# A minibinder for a Rhodospirillales 2OG-Fe(II) oxygenase

The starting design is an 81-residue helical minibinder that rests its first and third helices against a 2OG-Fe(II) oxygenase from Rhodospirillales.

Target sequence: MPHALTMPVSTIVRPSATALHLHHALEASRQQEWPFRHWLLTDTLPEPVATGVTRLPHAPAAVGDTQGRRDTHNASRIFFNPDQQQRHPVAADIAHAFQHPETVALLSSRCRAPLAGSFLRIEYCLDTAGFWLRPHTDIGAKLLTLLIYLNPPEDAQDWGTDIYADPAAAPVARTDASFNRALIFVPGSNTWHGFEPRPVRGVRRTLMVNYVVAEWQSRHELAFPDQPVSNR

Starting binder: LTEEQKKEVEKLFKEANKEYSKLFLAGELEKSLELVKKYLKLIQKYAPEDEKTKFLEQAVEFIAALSKYEAEFFRKHKKYQ

This is the structural model for those sequences.
């Protein structure tokens, strides 16, 4: 807002370089309407930031068959909470980029999602052989889902997210999981997505960004457990 | 290290983490880089293998890489029109 001149300058925190890069990627995103509204991003994070996540010293848990459920592999997730931010500059950078009021405002307006008052949750996912997820919508506590793909090209060609028009049928699309691309959607009754069973050779790396309701129980997962996001 | 030296390292790291991160997160990459290098120099004399020193080394490398990338990225996108 170039004409928000009534606010004191000291209350306006400039976006970081990573936040500005992310804002550019969001403004360049491609909006899709079918089978549900979603957005596709390229060059989502600055390359040193995206690469920096892949170099974090975390090993995947040996989970095996996830049984198509999200709760079978929670132990393999790394949250960019205050402890991880304190240990790793890249985690702090990403967390603050998504926490920034201008980022929240841009996501809210482009995706028509009321995010103010919610809490940021950033999950680094390291999935291995046996990973799959049956069709699900994320409806409930998640107000926005943003998934960033972080795999090298030789591994990523079929590791995209499956998109469904009918959860009982085959997927109608699979997202392009090329390095540093992203998928955004606002969870609703028709936002069916998943990961059909297929080989995962090595480690599938993704960064899942959610804004969750204030009632989210697992506070240790939150980037700023005492600070809801705002859009100003 | 003596107990006094340990306390000084802790104090310097807390100052560094607070001040550099404020500049970094506000987009002042070069100022942030200069600041974190200053604190790294002070702390690494006492504790070159400490996790706090390793953190500041990571921060220097990361901020420097991002600063170079940011300058090129935004230069290209001003010409995007």
């Amino acid at each position: 807002m170039p004409h928000a001149l009534t606010m004191p300058v000291s209350t306006i925190v400039r976006p970081s370089a990573t936040a500005l890069h992310l804002h550019h990627a969001l403004e360049a995103s491609r909006q899709q309407e079918w089978p549900f509204r979603h957005w596709l991003l390229t060059d989502t994070l600055p390359e040193p930031v995206a690469t920096g996540v892949t170099r974090l010293p975390h090993a995947p848990a040996a989970v095996g068959d996830t049984q198509g459920r999200r709760d079978t592999h929670n132990a393999s997730r790394i949250f960019f909470n205050p402890d991880q931010q304190q240990r790793h500059p890249v985690a702090a950078d990403i967390a603050h980029a998504f926490q920034h009021p201008e980022t929240v405002a841009l996501l809210s307006s482009r995706c028509r999602a009321p995010l103010a008052g919610s809490f940021l949750r950033i999950e680094y996912c390291l999935d291995t052989a046996g990973f799959w997820l049956r069709p699900h919508t994320d409806i409930g506590a998640k107000l926005l889902t943003l998934l960033i793909y972080l795999n090298p090209p030789e591994d990523a060609q079929d590791w995209g997210t499956d998109i469904y028009a009918d959860p009982a049928a085959a997927p109608v699309a699979r997202t392009d999981a090329s390095f540093n691309r992203a998928l955004i959607f606002v969870p609703g009754s028709n936002t069916w997505h998943g990961f059909e069973p297929r080989p995962v050779r090595g480690v599938r790396r993704t960064l899942m960004v959610n804004y969750v309701v204030a009632e989210w129980q697992s506070r240790h997962e939150l980037a700023f457990p005492d600070q809801p996001v705002s859009n100003r | 290290l003596t107990e006094e030296q340990k306390k000084e390292v802790e104090k310097l790291f807390k100052e560094a983490n607070k001040e550099y991160s404020k500049l970094f997160l506000a987009g002042e990459l070069e100022k942030s880089l200069e600041l974190v290098k200053k604190y790294l120099k002070l702390i690494q004399k006492y504790a070159p293998e400490d996790e706090k020193t390793k953190f500041l080394e990571q921060a220097v490398e990361f901020i420097a890489a991002l600063s170079k990338y940011e300058a090129e990225f935004f230069r290209k996108h001003k010409k995007y029109q």

Helix 3 supplies most of the interface. Binder Phe55 and Phe62 lie around target Pro89, while binder Tyr69, Glu70, Phe73 and Phe74 follow the target helix from Ala17 to His24. From helix 1, binder Phe24 and Leu25 meet target Asp93 and His96, respectively.

All structures and binding effects here are computed estimates, not measurements. Each mutant is built on the best binder so far, called the template, and compared with it.

## Around target Pro89 and Ala17

The first mutant changes tyrosine 20 to lysine on helix 1, where the tyrosine only grazes target Pro89. Basically, this pushes predicted binding sharply upward. Lys20 lies against that proline and hydrogen-bonds to the backbone of target Arg87. Binder Ile63 also gains contact with target Pro89, and binder Tyr69 and Phe73 with target Ala17. The flexible lysine probably reaches a backbone carbonyl that the rigid ring cannot. This mutant becomes the template.

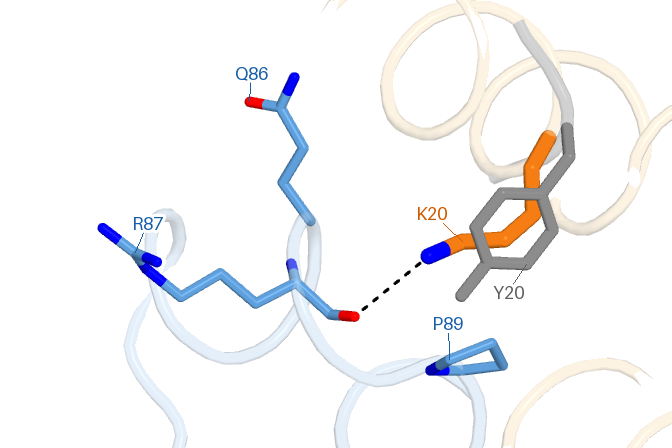
Tyrosine 20 to lysine, with the old side chain overlaid in gray, the new one in orange, and target Gln86, Arg87 and Pro89 in blue. Throughout, dashed lines are the polar contacts of just the one model drawn; the discussion ignores those that don't recur across predictions.

Lysine 18 to methionine on helix 1 is paired with glutamate 70 to proline on helix 3. The lysine brushes target Gln86, and the glutamate rests on target Ala17. The binding outlook is likely very negative. No reliable bound arrangement emerges, possibly because proline disrupts helix 3, though the methionine may contribute.

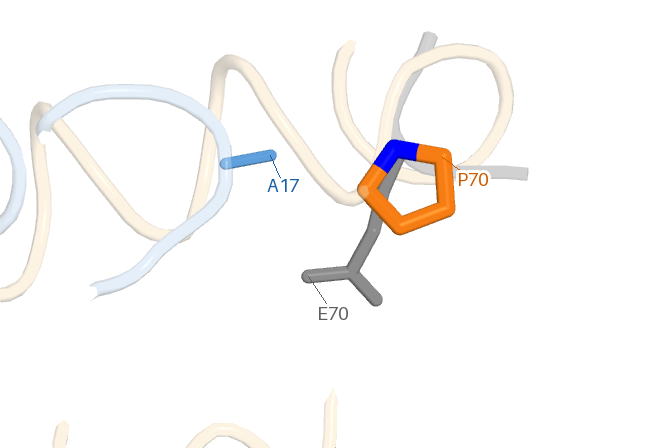
Glutamate 70 to proline, overlaid on the template pose beside target Ala17.

Phenylalanine 62 to leucine and isoleucine 63 to methionine alter the middle of helix 3. The phenylalanine nestles among target Val49, Pro89 and Val90, and the isoleucine shares that proline. In the prediction, the pair appears highly detrimental to binding. The binder's placement becomes uncertain, perhaps because the replacements fit this nonpolar patch poorly despite being hydrophobic.

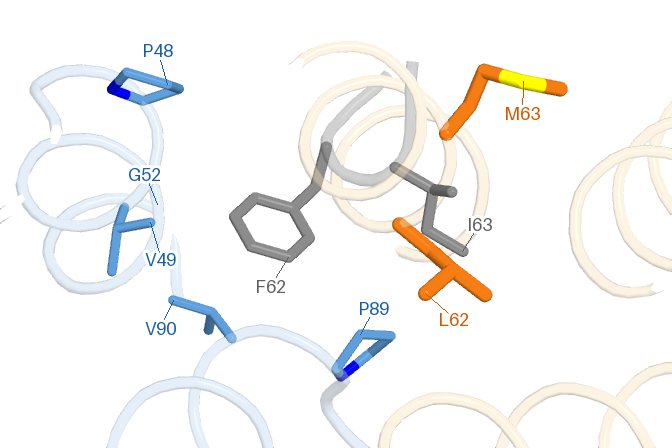
Phenylalanine 62 to leucine and isoleucine 63 to methionine, overlaid near target Val49, Pro89 and Val90.

Alanine 59 to serine changes a helix 3 residue with no lasting target contact. The computed guess is that binding stays about the same. The serine only skims target Pro89, which seems to add little, and the template keeps alanine.

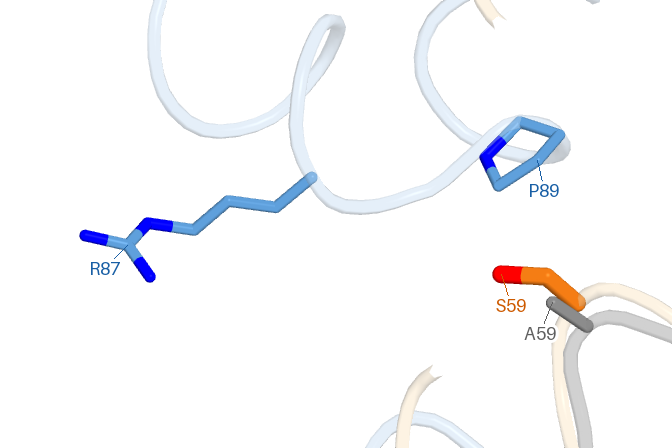
Alanine 59 to serine near target Arg87 and Pro89.

## Around target Pro48, Arg87 and His21

Alanine 65 to leucine comes with tyrosine 69 to valine, both on helix 3. The alanine lightly touches target Pro48, while the tyrosine spans target Ala17, His21, Pro46 and Pro48 and hydrogen-bonds to the histidine. For this mutant, modelled association is strongly disfavored relative to the template. No dependable complex results. Valine lacks tyrosine's reach and hydroxyl, and leucine may crowd the interface.

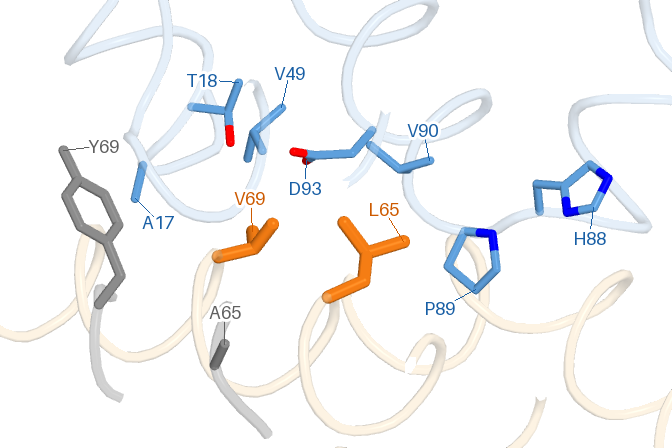
Tyrosine 69 to valine and alanine 65 to leucine, overlaid with target Ala17, Val49 and Pro89 in view.

The next mutant combines lysine 20 to tryptophan with phenylalanine 55 to tyrosine. The lysine engages target Pro89 and the Arg87 backbone, and the phenylalanine leans on target Arg87 and His88. With both mutations, binding is expected to fall far below the template's. The new contacts cannot be assigned, but losing the lysine's hydrogen bond is a plausible cause.

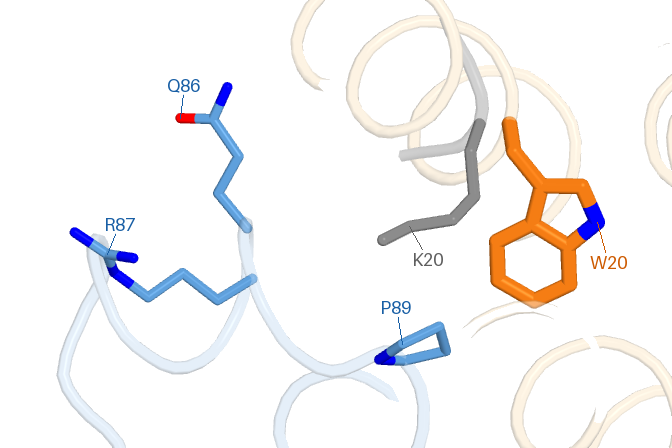
Lysine 20 to tryptophan, overlaid beside target Gln86, Arg87 and Pro89.

Glutamine 58 to phenylalanine replaces a helix 3 residue in faint contact with target Arg55. This single mutation drives predicted binding steeply downward and leaves the binder without a clear position. So faint a contact does not explain the loss, although a bulky ring may suit this polar spot poorly.

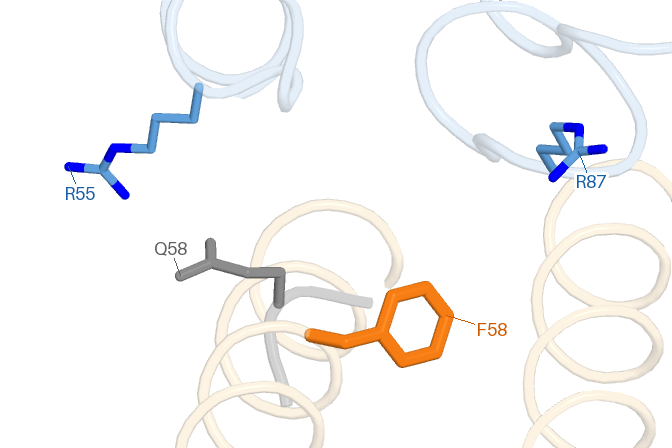
Glutamine 58 to phenylalanine, overlaid near target Arg55 and Arg87.

Phenylalanine 55 to methionine and phenylalanine 73 to valine lie far apart on helix 3. The first ring meets target Arg87 and His88, and the second covers target Ala17, Leu20 and His21. The computed binding outlook is strongly negative. No trustworthy pose is found. Valine is probably too short to cover the target helix, but the two effects cannot be separated.

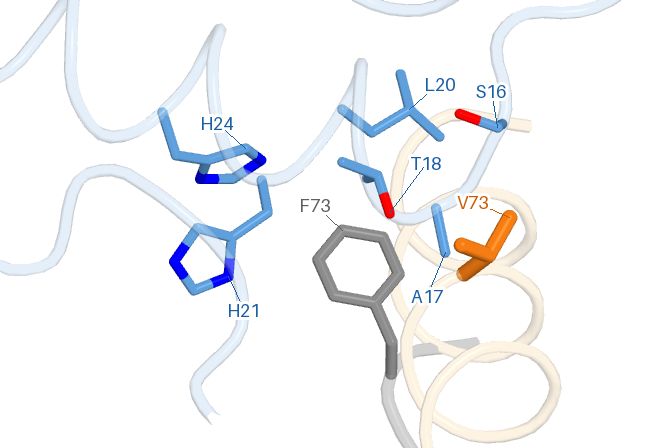
Phenylalanine 73 to valine, overlaid against target Ala17, Leu20, His21 and His24.

## Target His96 and the central patch

On helix 1, serine 21 to proline accompanies leucine 25 to phenylalanine. The serine grazes target Gln86, and the leucine sits against target His96. The pair appears detrimental to predicted binding. Pro21 has no steady partner, although Phe25 reaches target Ala92 as well as His96, and binder Ala59 meets target Pro89. Helix strain from proline, or the ring's bulk, may outweigh the added contacts.

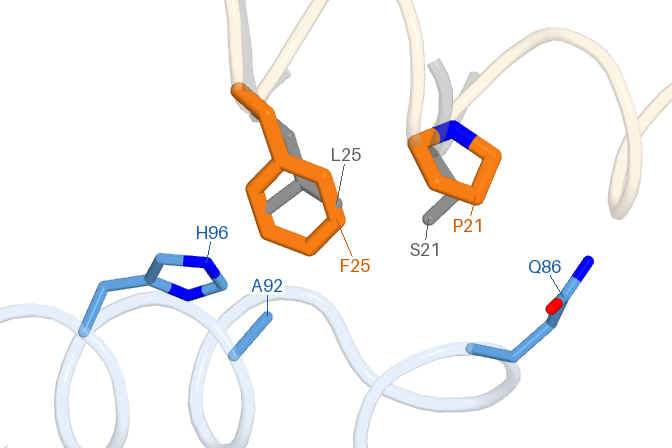
Leucine 25 to phenylalanine and serine 21 to proline with target Gln86, Ala92 and His96.

Phenylalanine 62 to serine and tyrosine 69 to glutamine replace the ring among target Val49, Pro89 and Val90 and the ring between target His21 and Pro48. For the binder carrying both, association is predicted to be heavily disfavored. It finds no convincing seat, presumably because smaller polar groups cannot replace the aromatic packing.

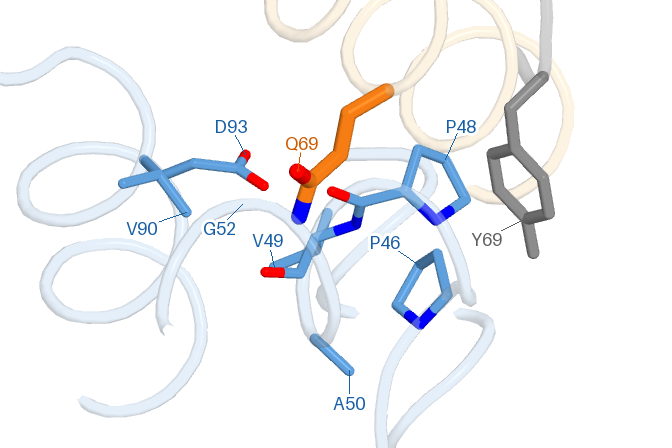
Tyrosine 69 to glutamine, overlaid near target Pro46, Pro48 and Val49.

Glutamate 15 to alanine joins leucine 25 to valine on helix 1. The glutamate has no persistent target contact, and the leucine touches target His96. Once both are in place, binding is expected to increase relative to the template. Val25 keeps the histidine contact, binder Phe24 gains target Ala92, and binder Phe73 gains target His24. The smaller valine may let the binder settle, or alanine may steady the helix. Both mutations enter the template.

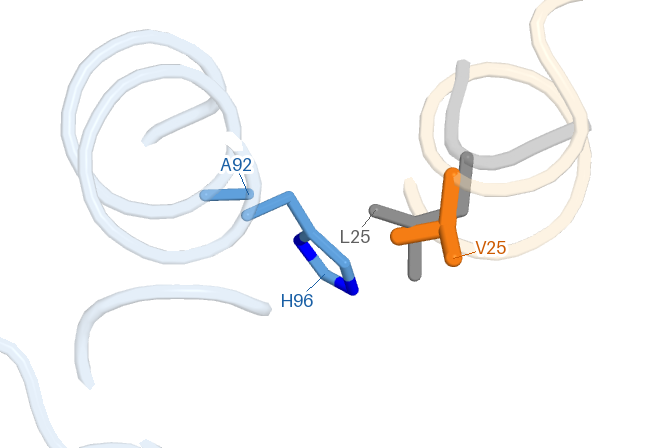
Leucine 25 to valine beside target Ala92 and His96.

## Along the face of helix 3

Alanine 65 to glutamate and glutamate 70 to aspartate change residues that brush target Pro48 and rest on target Ala17, respectively. Together they push modelled binding far downward, and the bound geometry is unresolved. A charge beside the nonpolar proline may be costly, and aspartate is shorter and less suited to helices than glutamate.

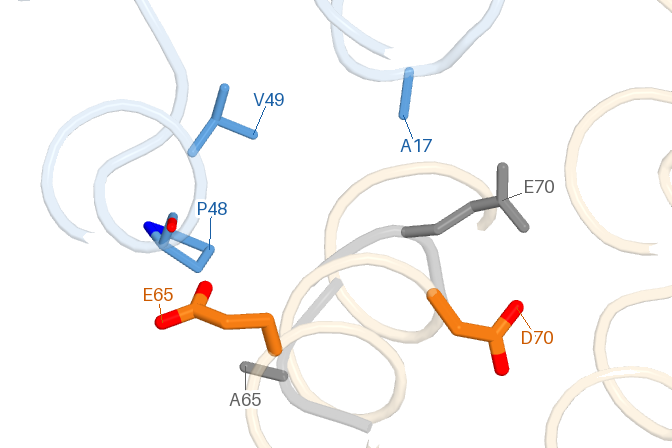
Glutamate 70 to aspartate and alanine 65 to glutamate, overlaid near target Ala17, Pro48 and Val49.

Another mutant pairs phenylalanine 62 to isoleucine with alanine 65 to glutamate. The ring contacts target Val49, Pro89 and Val90, and the alanine just reaches target Pro48. The predicted outlook for binding is very negative. No reliable contacts can be read, but lost ring packing and a misplaced charge are both possible causes.

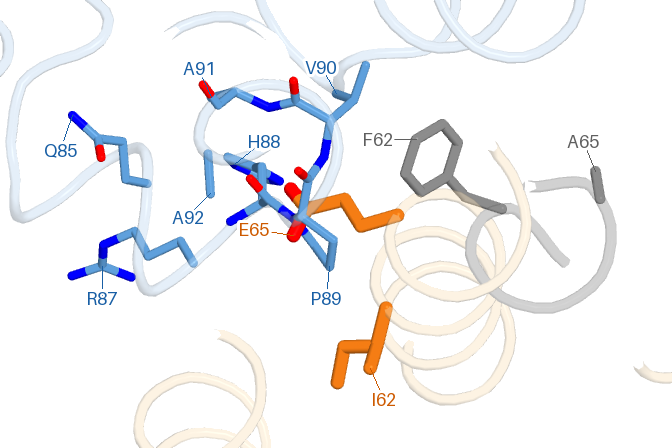
Phenylalanine 62 to isoleucine and alanine 65 to glutamate, overlaid with target His88, Pro89 and Val90.

Isoleucine 63 to methionine and glutamate 70 to valine alter the contacts with target Pro89 and Ala17, respectively. The combination appears severely detrimental to computed binding, and the binder cannot be placed with confidence. The contacts offer no clear explanation, since both replacements could in principle pack against nonpolar partners.

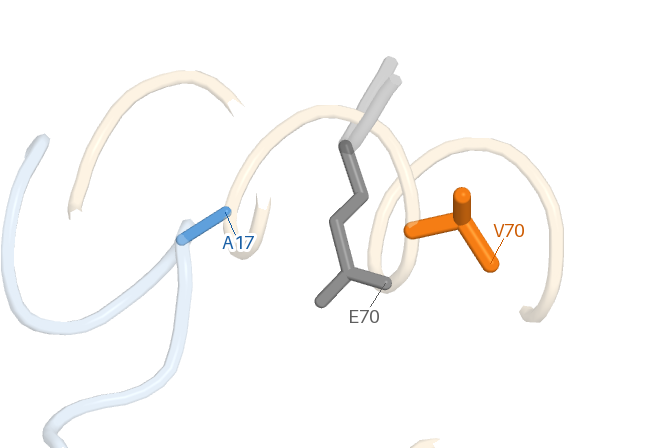
Glutamate 70 to valine, overlaid beside target Ala17.

Phenylalanine 62 to leucine is next combined with leucine 66 to tyrosine. The phenylalanine occupies the patch around target Val90, while the leucine skims target Thr18, Val49 and Asp93. The computed guess is that binding weakens greatly. No settled pose emerges. Leucine may underfill the patch, and tyrosine may be too large at position 66.

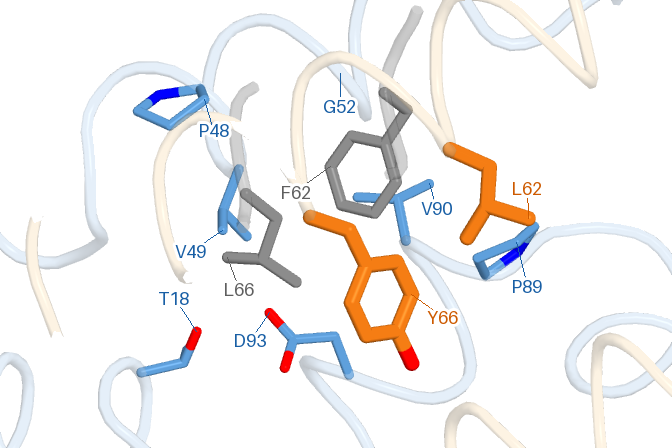
Phenylalanine 62 to leucine and leucine 66 to tyrosine, overlaid among target Thr18, Val49, Val90 and Asp93.

Phenylalanine 55 to glutamate comes with alanine 59 to serine. The ring lies on target Arg87 and His88, and the alanine has no steady partner. For this binder, predicted association is favored over the template. Glu55 forms a salt bridge with the arginine and still touches the histidine, Ser59 rests on target Pro89, and binder Asn17 gains target Arg87. Serine alone is about neutral on an earlier template, so the charge pairing is the likelier cause, though the two may cooperate. Both are kept.

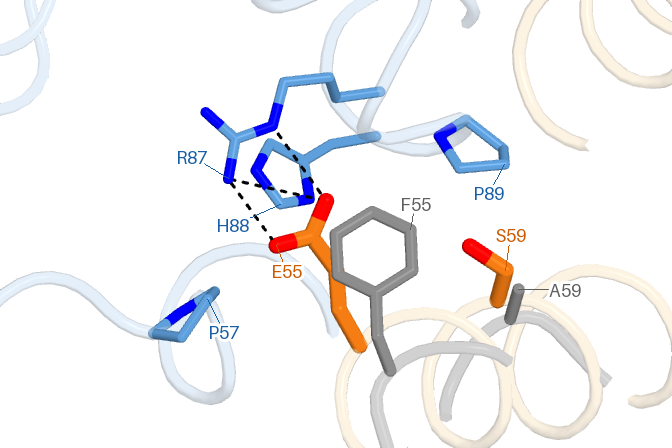
Phenylalanine 55 to glutamate and alanine 59 to serine with target Arg87, His88 and Pro89.

## The whole interface

The best design carries glutamate 15 to alanine, tyrosine 20 to lysine, leucine 25 to valine, phenylalanine 55 to glutamate and alanine 59 to serine. It is predicted to bind far better than the starting design, with a confidently modelled interface.

Final binder: LTEEQKKEVEKLFKAANKEKSKLFVAGELEKSLELVKKYLKLIQKYAPEDEKTKELEQSVEFIAALSKYEAEFFRKHKKYQ

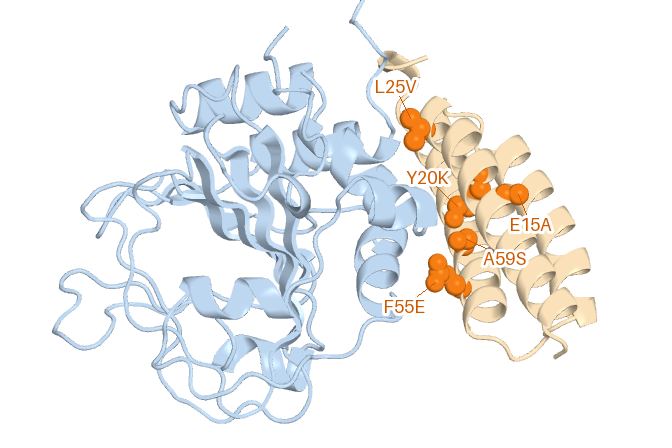
The final complex, with the target in pale blue, the binder in pale orange and the mutated side chains as orange spheres.

The predictions favor an aromatic face on binder helix 3: Phe62 against target Val49, Pro89 and Val90, Tyr69 hydrogen-bonded to target His21, and Phe73 along the same target helix. They also favor keeping binder Ile63, a small Ala65 and Glu70, although the evidence for all these positions comes from paired mutations.

Around target Arg87, they favor flexible charged side chains, with binder Lys20 reaching the backbone and binder Glu55 pairing with the charge. Small residues fit binder position 59, and valine suffices at 25. They argue against proline in the contacting helices, phenylalanine at binder position 58, and shrinking the rings at 62, 69 and 73.